# Side-chain replacements in a minibinder against a Priestia acetyltransferase

The target was a GNAT family acetyltransferase from Priestia.

Target sequence: MKIIKLTYLAKRDIKELLTESQEEGFFFFTKLVAEYKNRQNVFNKTGERLWGVYGEQNKLIGVAGLNQNSYSQYANAGRVRRFYVSAQFRIKGIGKRLLKAVIHYAENSYDSLVLYIDTDEAKLFYERNGFKRVYNQHKITHEYKLKNVH

Starting binder sequence: GKVNISIRYADSPETYKAIYDLDKKEIVSAAEGLEVKKIKSKNQDGQVFQLNLKGDKIILFVDDDGTVALYLKDADVKVFKDENGITHVDIEKL

All structures and outcomes described here came from computational prediction, and none was measured in an experiment.

1. The first candidate combined N43D, L70V and V79S, and was predicted to improve binding greatly over the starting design. In a binder loop, N43 had only grazed target F28 and D118, whereas D43 lay against target F27 and F28 and hydrogen-bonded to their backbone. On the binder's strands, V70 gained a backbone hydrogen bond to target N38, S79 made no lasting contact, and I59 left target F27. Aspartate is a good partner for backbone amides, which may have helped, but no replacement was tested alone. All three were carried forward.

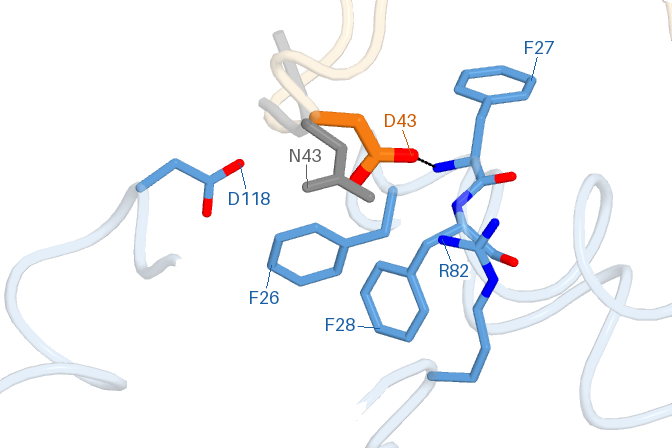
Binder N43D with target F26, F27, F28, R82 and D118, showing the old side chain in gray, the new one in orange and target residues in blue. Here and below, any dashes link polar atoms that lie close in one sampled model; a bond that most other predictions lack is treated as absent in the text.

2. With F61E, predicted affinity decreased sharply relative to the best design so far. On binder strand 6, F61 had rested against target F27, T30 and K31, and without it the binder could not be placed reliably. A small, charged carboxylate was probably a poor substitute for a ring covering aromatic and aliphatic surfaces.

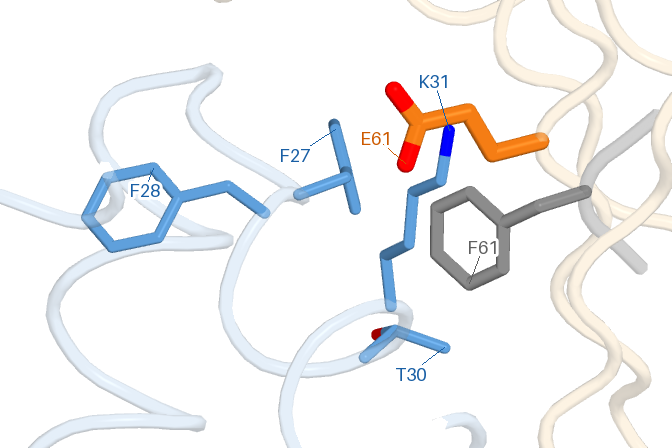
Binder F61E beside target F27, F28, T30 and K31.

3. Together, K42R and D63G were expected to reduce affinity substantially. In the binder loop, R42 kept the contacts with target G25 and F26 but traded a hydrogen bond to the backbone of target E24 for a salt bridge with E121. On strand 6, G63 lost the aspartate's salt bridge to target K31, which paired with binder D45 instead. Either loss could have mattered, as could the flexibility that glycine brings to a strand.

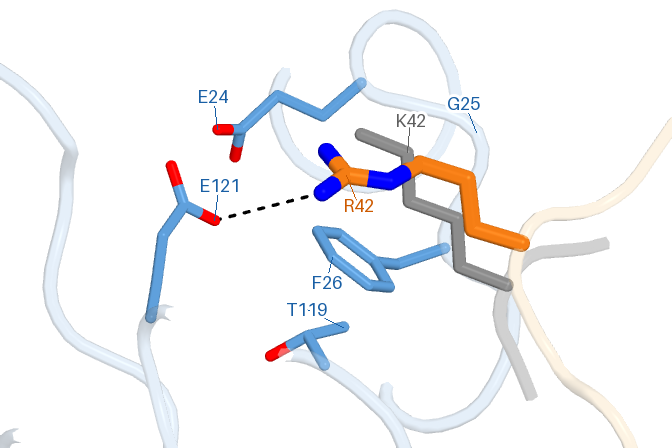
Binder K42R among target E24, G25, F26, T119 and E121.

4. The combination of I39R, F61D and T67V was predicted to be strongly deleterious. Binder I39 and F61 had both leaned on target F27, while T67 on strand 7 had only skimmed target Q40. No dependable binding arrangement emerged. Placing charges around the target's aromatic ring was a plausible cause, in line with F61E.

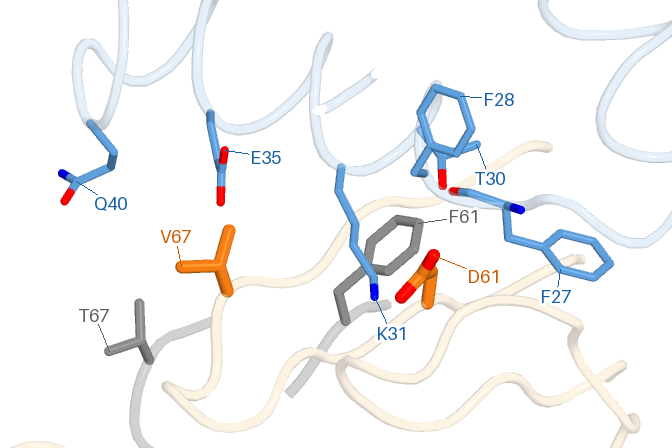
Binder F61D and T67V with target F27, F28, T30, K31, E35 and Q40.

5. A candidate carrying I59Y and A69E was predicted to impair binding severely. Binder I59 on strand 6 had sat against target T30, and A69 on strand 7 had lightly touched target A34, E35, N38 and Q40. The new complex was too uncertain to read. Tyrosine may have crowded its site, or glutamate may have been repelled by target E35.

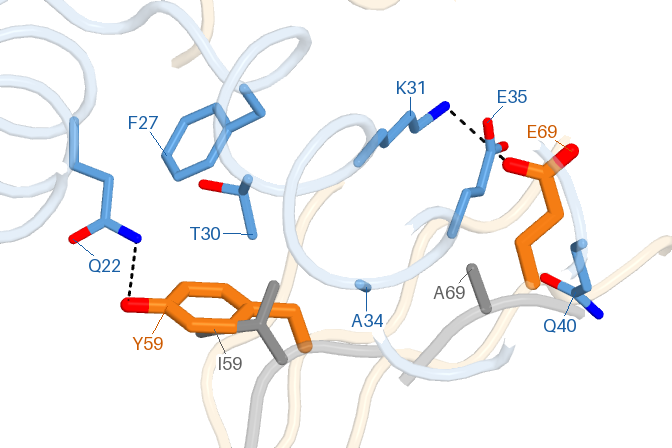
Binder I59Y and A69E with target Q22, F27, T30, K31, A34, E35 and Q40.

6. On its own, I59S was expected to reduce affinity. The short, polar serine scarcely reached target T30, which isoleucine had covered, and binder D43 lost its hold on target F27. New contacts elsewhere, including binder V48 with target F27, apparently did not compensate. Isoleucine's size and nonpolar character seemed better suited to this position.

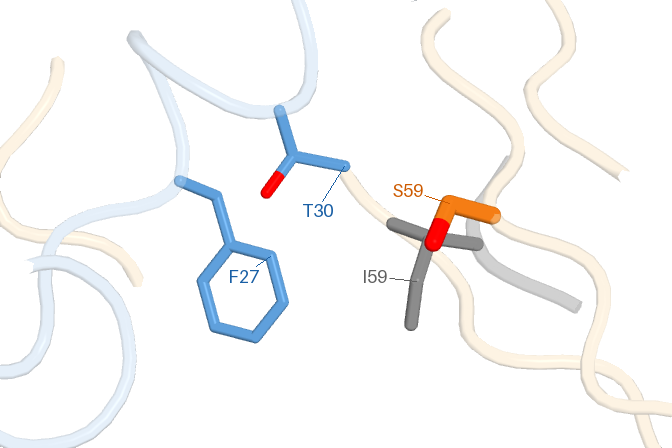
Binder I59S next to target F27 and T30.

7. The replacement K57T was predicted to be roughly neutral. On binder strand 6, K57 had only brushed target Q22, and T57 made no persistent contact, suggesting that this position contributed little. Binder D43 also eased away from the surface of target F27, at no evident cost. The best design so far kept K57.

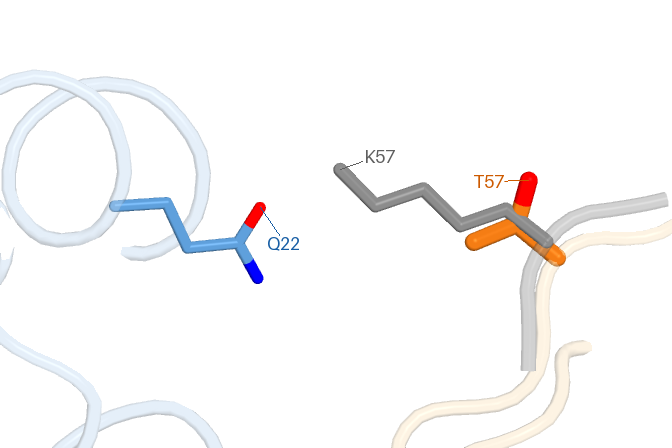
Binder K57T near target Q22.

8. Predicted affinity decreased steeply when D45S was paired with I59R. Neither aspartate nor serine at binder loop position 45 engaged the target consistently. At position 59, arginine lay against target F27, whereas isoleucine had met T30. A long, charged side chain may have fitted that surface badly, although the contacts alone did not explain so large a drop.

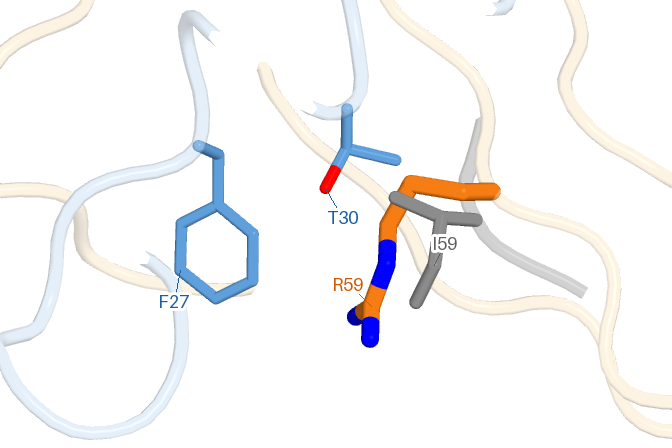
Binder I59R alongside target F27 and T30.

9. The replacements Q44S, Y71A and A75L were predicted to impair binding greatly. On binder strand 7, Y71 had spanned target L18, T30 and V33, while alanine retained only a faint contact with T30. The binder shifted, and its F61 came away from target T30 and K31. Binder S44 reached target Y116, and L75 found no steady partner. Losing the tyrosine's broad surface was a likely contributor, though its effect was not isolated.

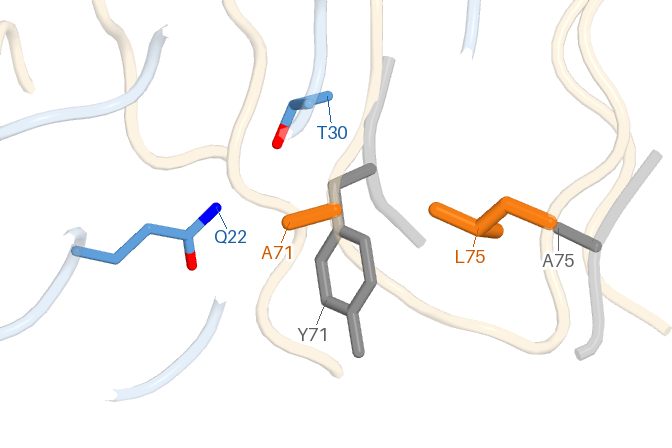
Binder Y71A and A75L with target Q22 and T30, the old binder superimposed on the new pose.

10. Combining D64Q, V68F and Y71R was expected to reduce affinity markedly. Binder D64, in a loop, had formed a salt bridge with target K139, the backbone of binder V68 had hydrogen-bonded to target Q40, and binder Y71 had covered the patch around target L18. The candidate had no trustworthy placement. Removing a favorable charge, adding bulk and putting arginine on a largely nonpolar patch could each have contributed.

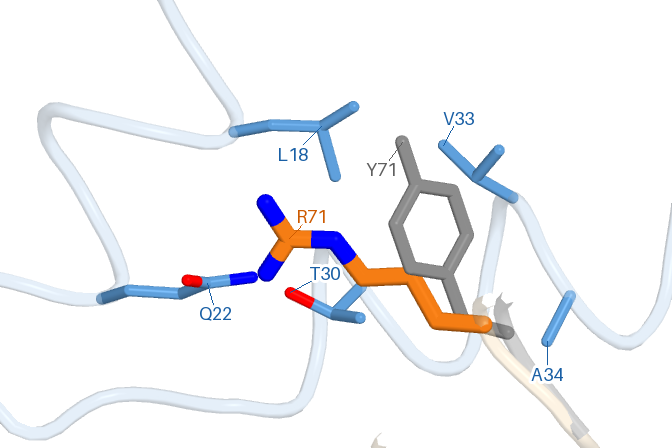
Binder Y71R with target L18, Q22, T30, V33 and A34, the candidate superimposed on the earlier design's pose.

11. The pair F61W and D63S was predicted to be highly deleterious. These strand 6 neighbors had shared target K31, with binder F61 resting against it and D63 pairing with its charge. The prediction did not settle on a reliable complex. Tryptophan may have been too large, and serine could not supply the salt bridge, but the two effects could not be separated.

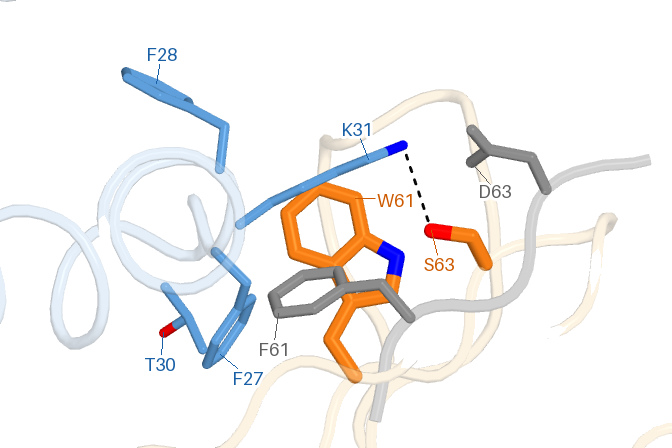
Binder F61W and D63S facing target F27, F28, T30 and K31.

12. With K42H and D43L, predicted affinity decreased greatly. Binder K42 had hydrogen-bonded to the backbone of target E24 and G25, and binder D43 to that of F27 and F28. The new contacts could not be assigned with confidence. Histidine lacks lysine's reach and leucine's side chain cannot form hydrogen bonds, so the loop probably lost its grip on the target backbone.

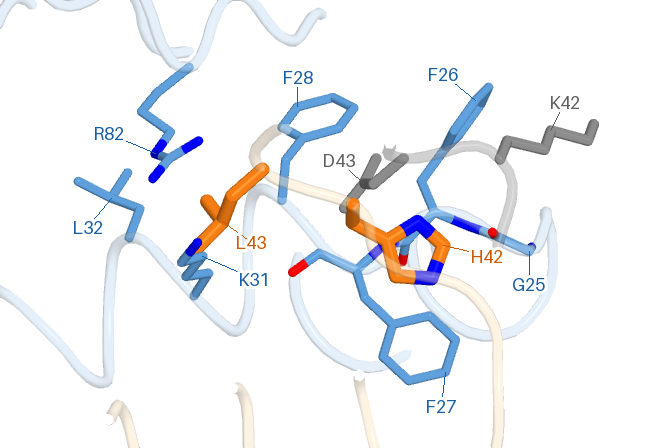
Binder K42H and D43L with target G25, F26, F27, F28, K31, L32 and R82, the candidate overlaid on the earlier design's pose.

13. The single replacement V77S was expected to enhance affinity substantially. On binder strand 8, valine had pressed against target N38, which serine hardly touched. Elsewhere, binder D45 gained a backbone hydrogen bond to target K31 and salt bridges with K31 and R81, while the contacts of binder D43, I59 and V70 with target F27, T30 and N38, respectively, loosened. The local change did not explain the gain, but a smaller side chain may have let the binder settle differently. S77 was carried forward.

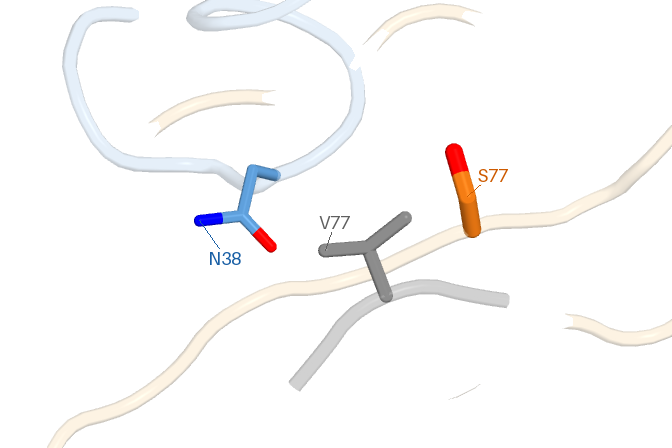
Binder V77S beside target N38.

14. Introducing F61D and T67S into the new best design so far was predicted to impair binding heavily. Binder F61 had covered target F27, T30, K31 and A34, whereas D61 engaged only K31, forming a salt bridge. Binder S67 lost a marginal contact with target Q40. The binder also moved, separating its D45 from target R81 and R82. As with the earlier acidic replacements at position 61, charge appeared unable to stand in for the ring.

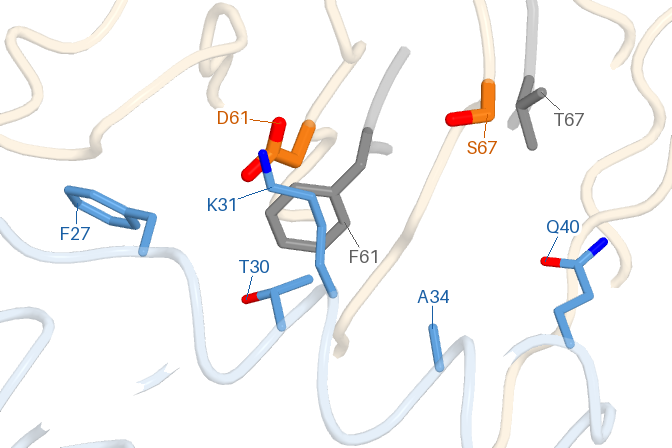
Binder F61D and T67S with target F27, T30, K31, A34 and Q40.

15. A candidate with D43L, Q44Y and V48Y was predicted to be severely deleterious. Binder D43 had lain against target F28, binder Q44 had just reached target Y116, and V48 on binder strand 5 had met target F27. No convincing complex formed. Despite the aromatic residues on this part of the target, there may have been little room for added rings or for a nonpolar side chain at position 43.

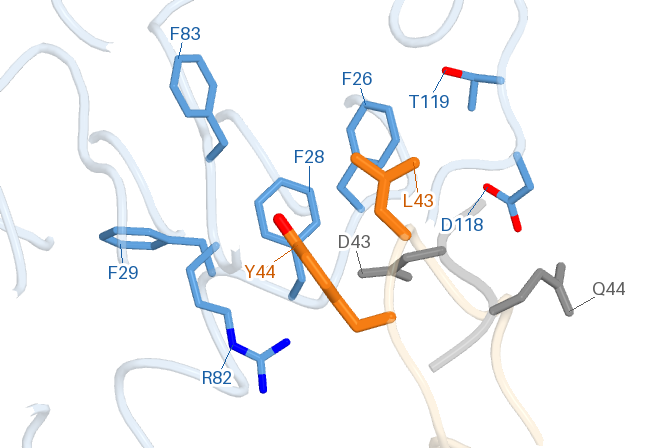
Binder D43L and Q44Y with target F26, F28, F29, R82, F83, D118 and T119, the candidate overlaid on the earlier design's pose.

16. Predicted affinity was essentially unchanged by S41Q. In the binder loop, serine had sat against target F27, while glutamine made only glancing contact with G25 and F27. The longer side chain seemed to offer no net advantage, and S41 was retained.

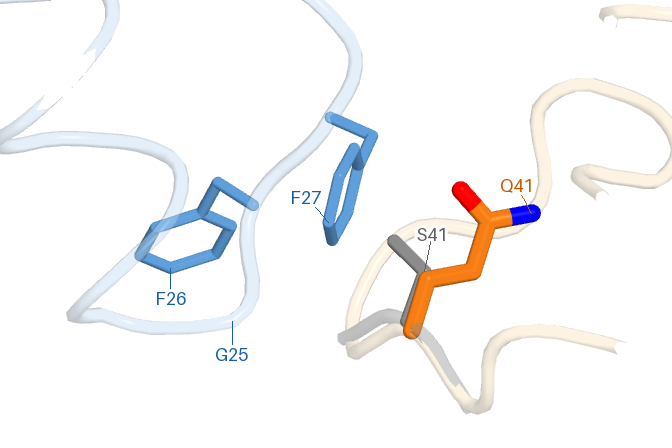
Binder S41Q near target G25, F26 and F27.

17. Together, D43N and D45E were predicted to improve binding. Binder N43, a return to the starting residue, kept the contact with target F28, added I117 and hydrogen-bonded with D118 and T119. Binder E45 kept the backbone hydrogen bond to target K31 and the salt bridge with R81, exchanged the K31 and R82 salt bridges for one with R79, and lay against Y116. Binder D64 also gained a hydrogen bond to target H138. Glutamate's extra reach and asparagine's ability to both donate and accept hydrogen bonds may have worked together. Both were carried forward.

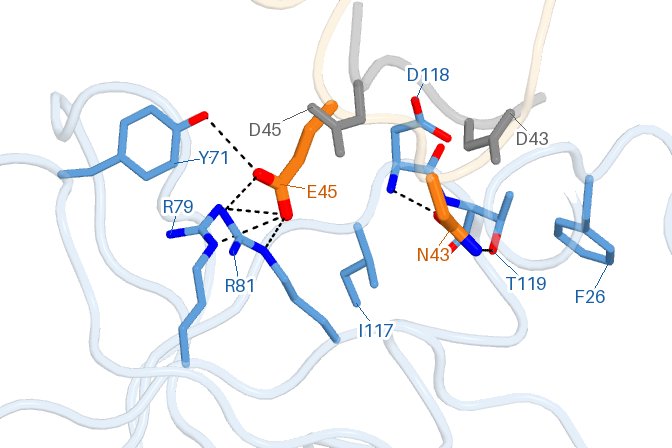
Binder D43N and D45E among target F26, Y71, R79, R81, I117, D118 and T119.

18. The set I39S, I59V and A69Q was expected to reduce affinity considerably. Binder S39 gave up most of isoleucine's contact with target F27, although binder V59 now met that ring. Binder Q69 lay against target E35 and Q40 and hydrogen-bonded to the latter. Meanwhile, binder S41 detached from target F27, and binder E45 lost its backbone hydrogen bond to target K31. The losses along the loop may have outweighed the new strand contacts.

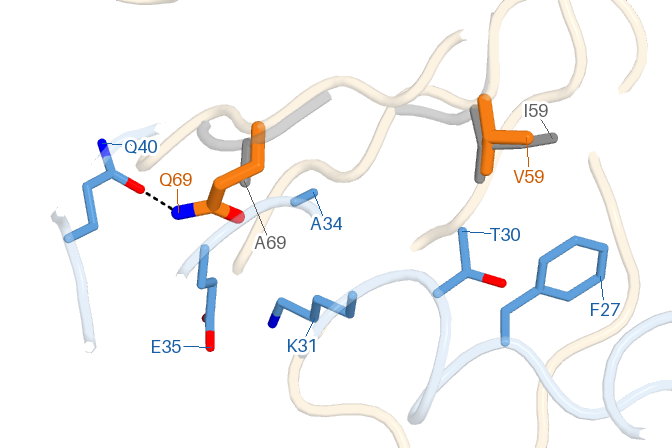
Binder A69Q and I59V with target F27, T30, K31, A34, E35 and Q40.

Candidate 17 was the best design overall and was predicted to bind far better than the start, with a confidently modelled interface. It differed from the starting binder by D45E, L70V, V77S and V79S.

Final binder sequence: GKVNISIRYADSPETYKAIYDLDKKEIVSAAEGLEVKKIKSKNQEGQVFQLNLKGDKIILFVDDDGTVAVYLKDADSKSFKDENGITHVDIEKL

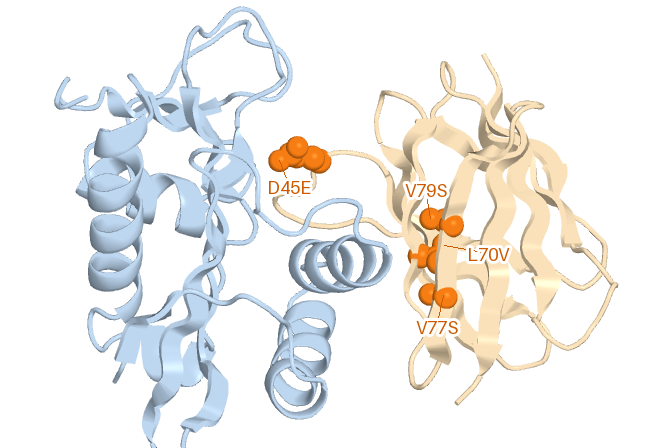
The whole final complex, with the target in pale blue, the binder in pale orange and side chains that differ from the start as orange spheres.

Against this target, the predictions favored a well-fitted nonpolar center. Binder F61 covered target F27, T30, K31 and A34, binder Y71 covered target L18, T30 and V33, and binder I39 and V48 also met target F27. The case for phenylalanine at 61 and isoleucine at 59 included single replacements, while support for I39, V48 and Y71 came only from combinations.

Around that center, the predictions favored polar side chains matched to the target's backbone and positive charges. In the binder loop, K42 reached the backbone of target E24, N43 bonded to target D118 and T119, and E45 paired with target R79 and R81. Both aspartate and asparagine at 43 appeared in improved candidates, so the choice probably depended on the neighboring residues. Binder D63 and D64 complemented target K31 and K139. Near target N38, serine was preferred to valine at binder position 77, and binder S79 supplied hydrogen bonds in the final complex.

The predictions disfavored an acidic residue at binder position 61 and serine at 59. They also disfavored combinations that removed the ring at 71, the isoleucine at 39 or the charge at 63, or that put leucine at 43. Overall, they favored keeping the nonpolar center intact while adjusting the size and reach of the polar side chains around it.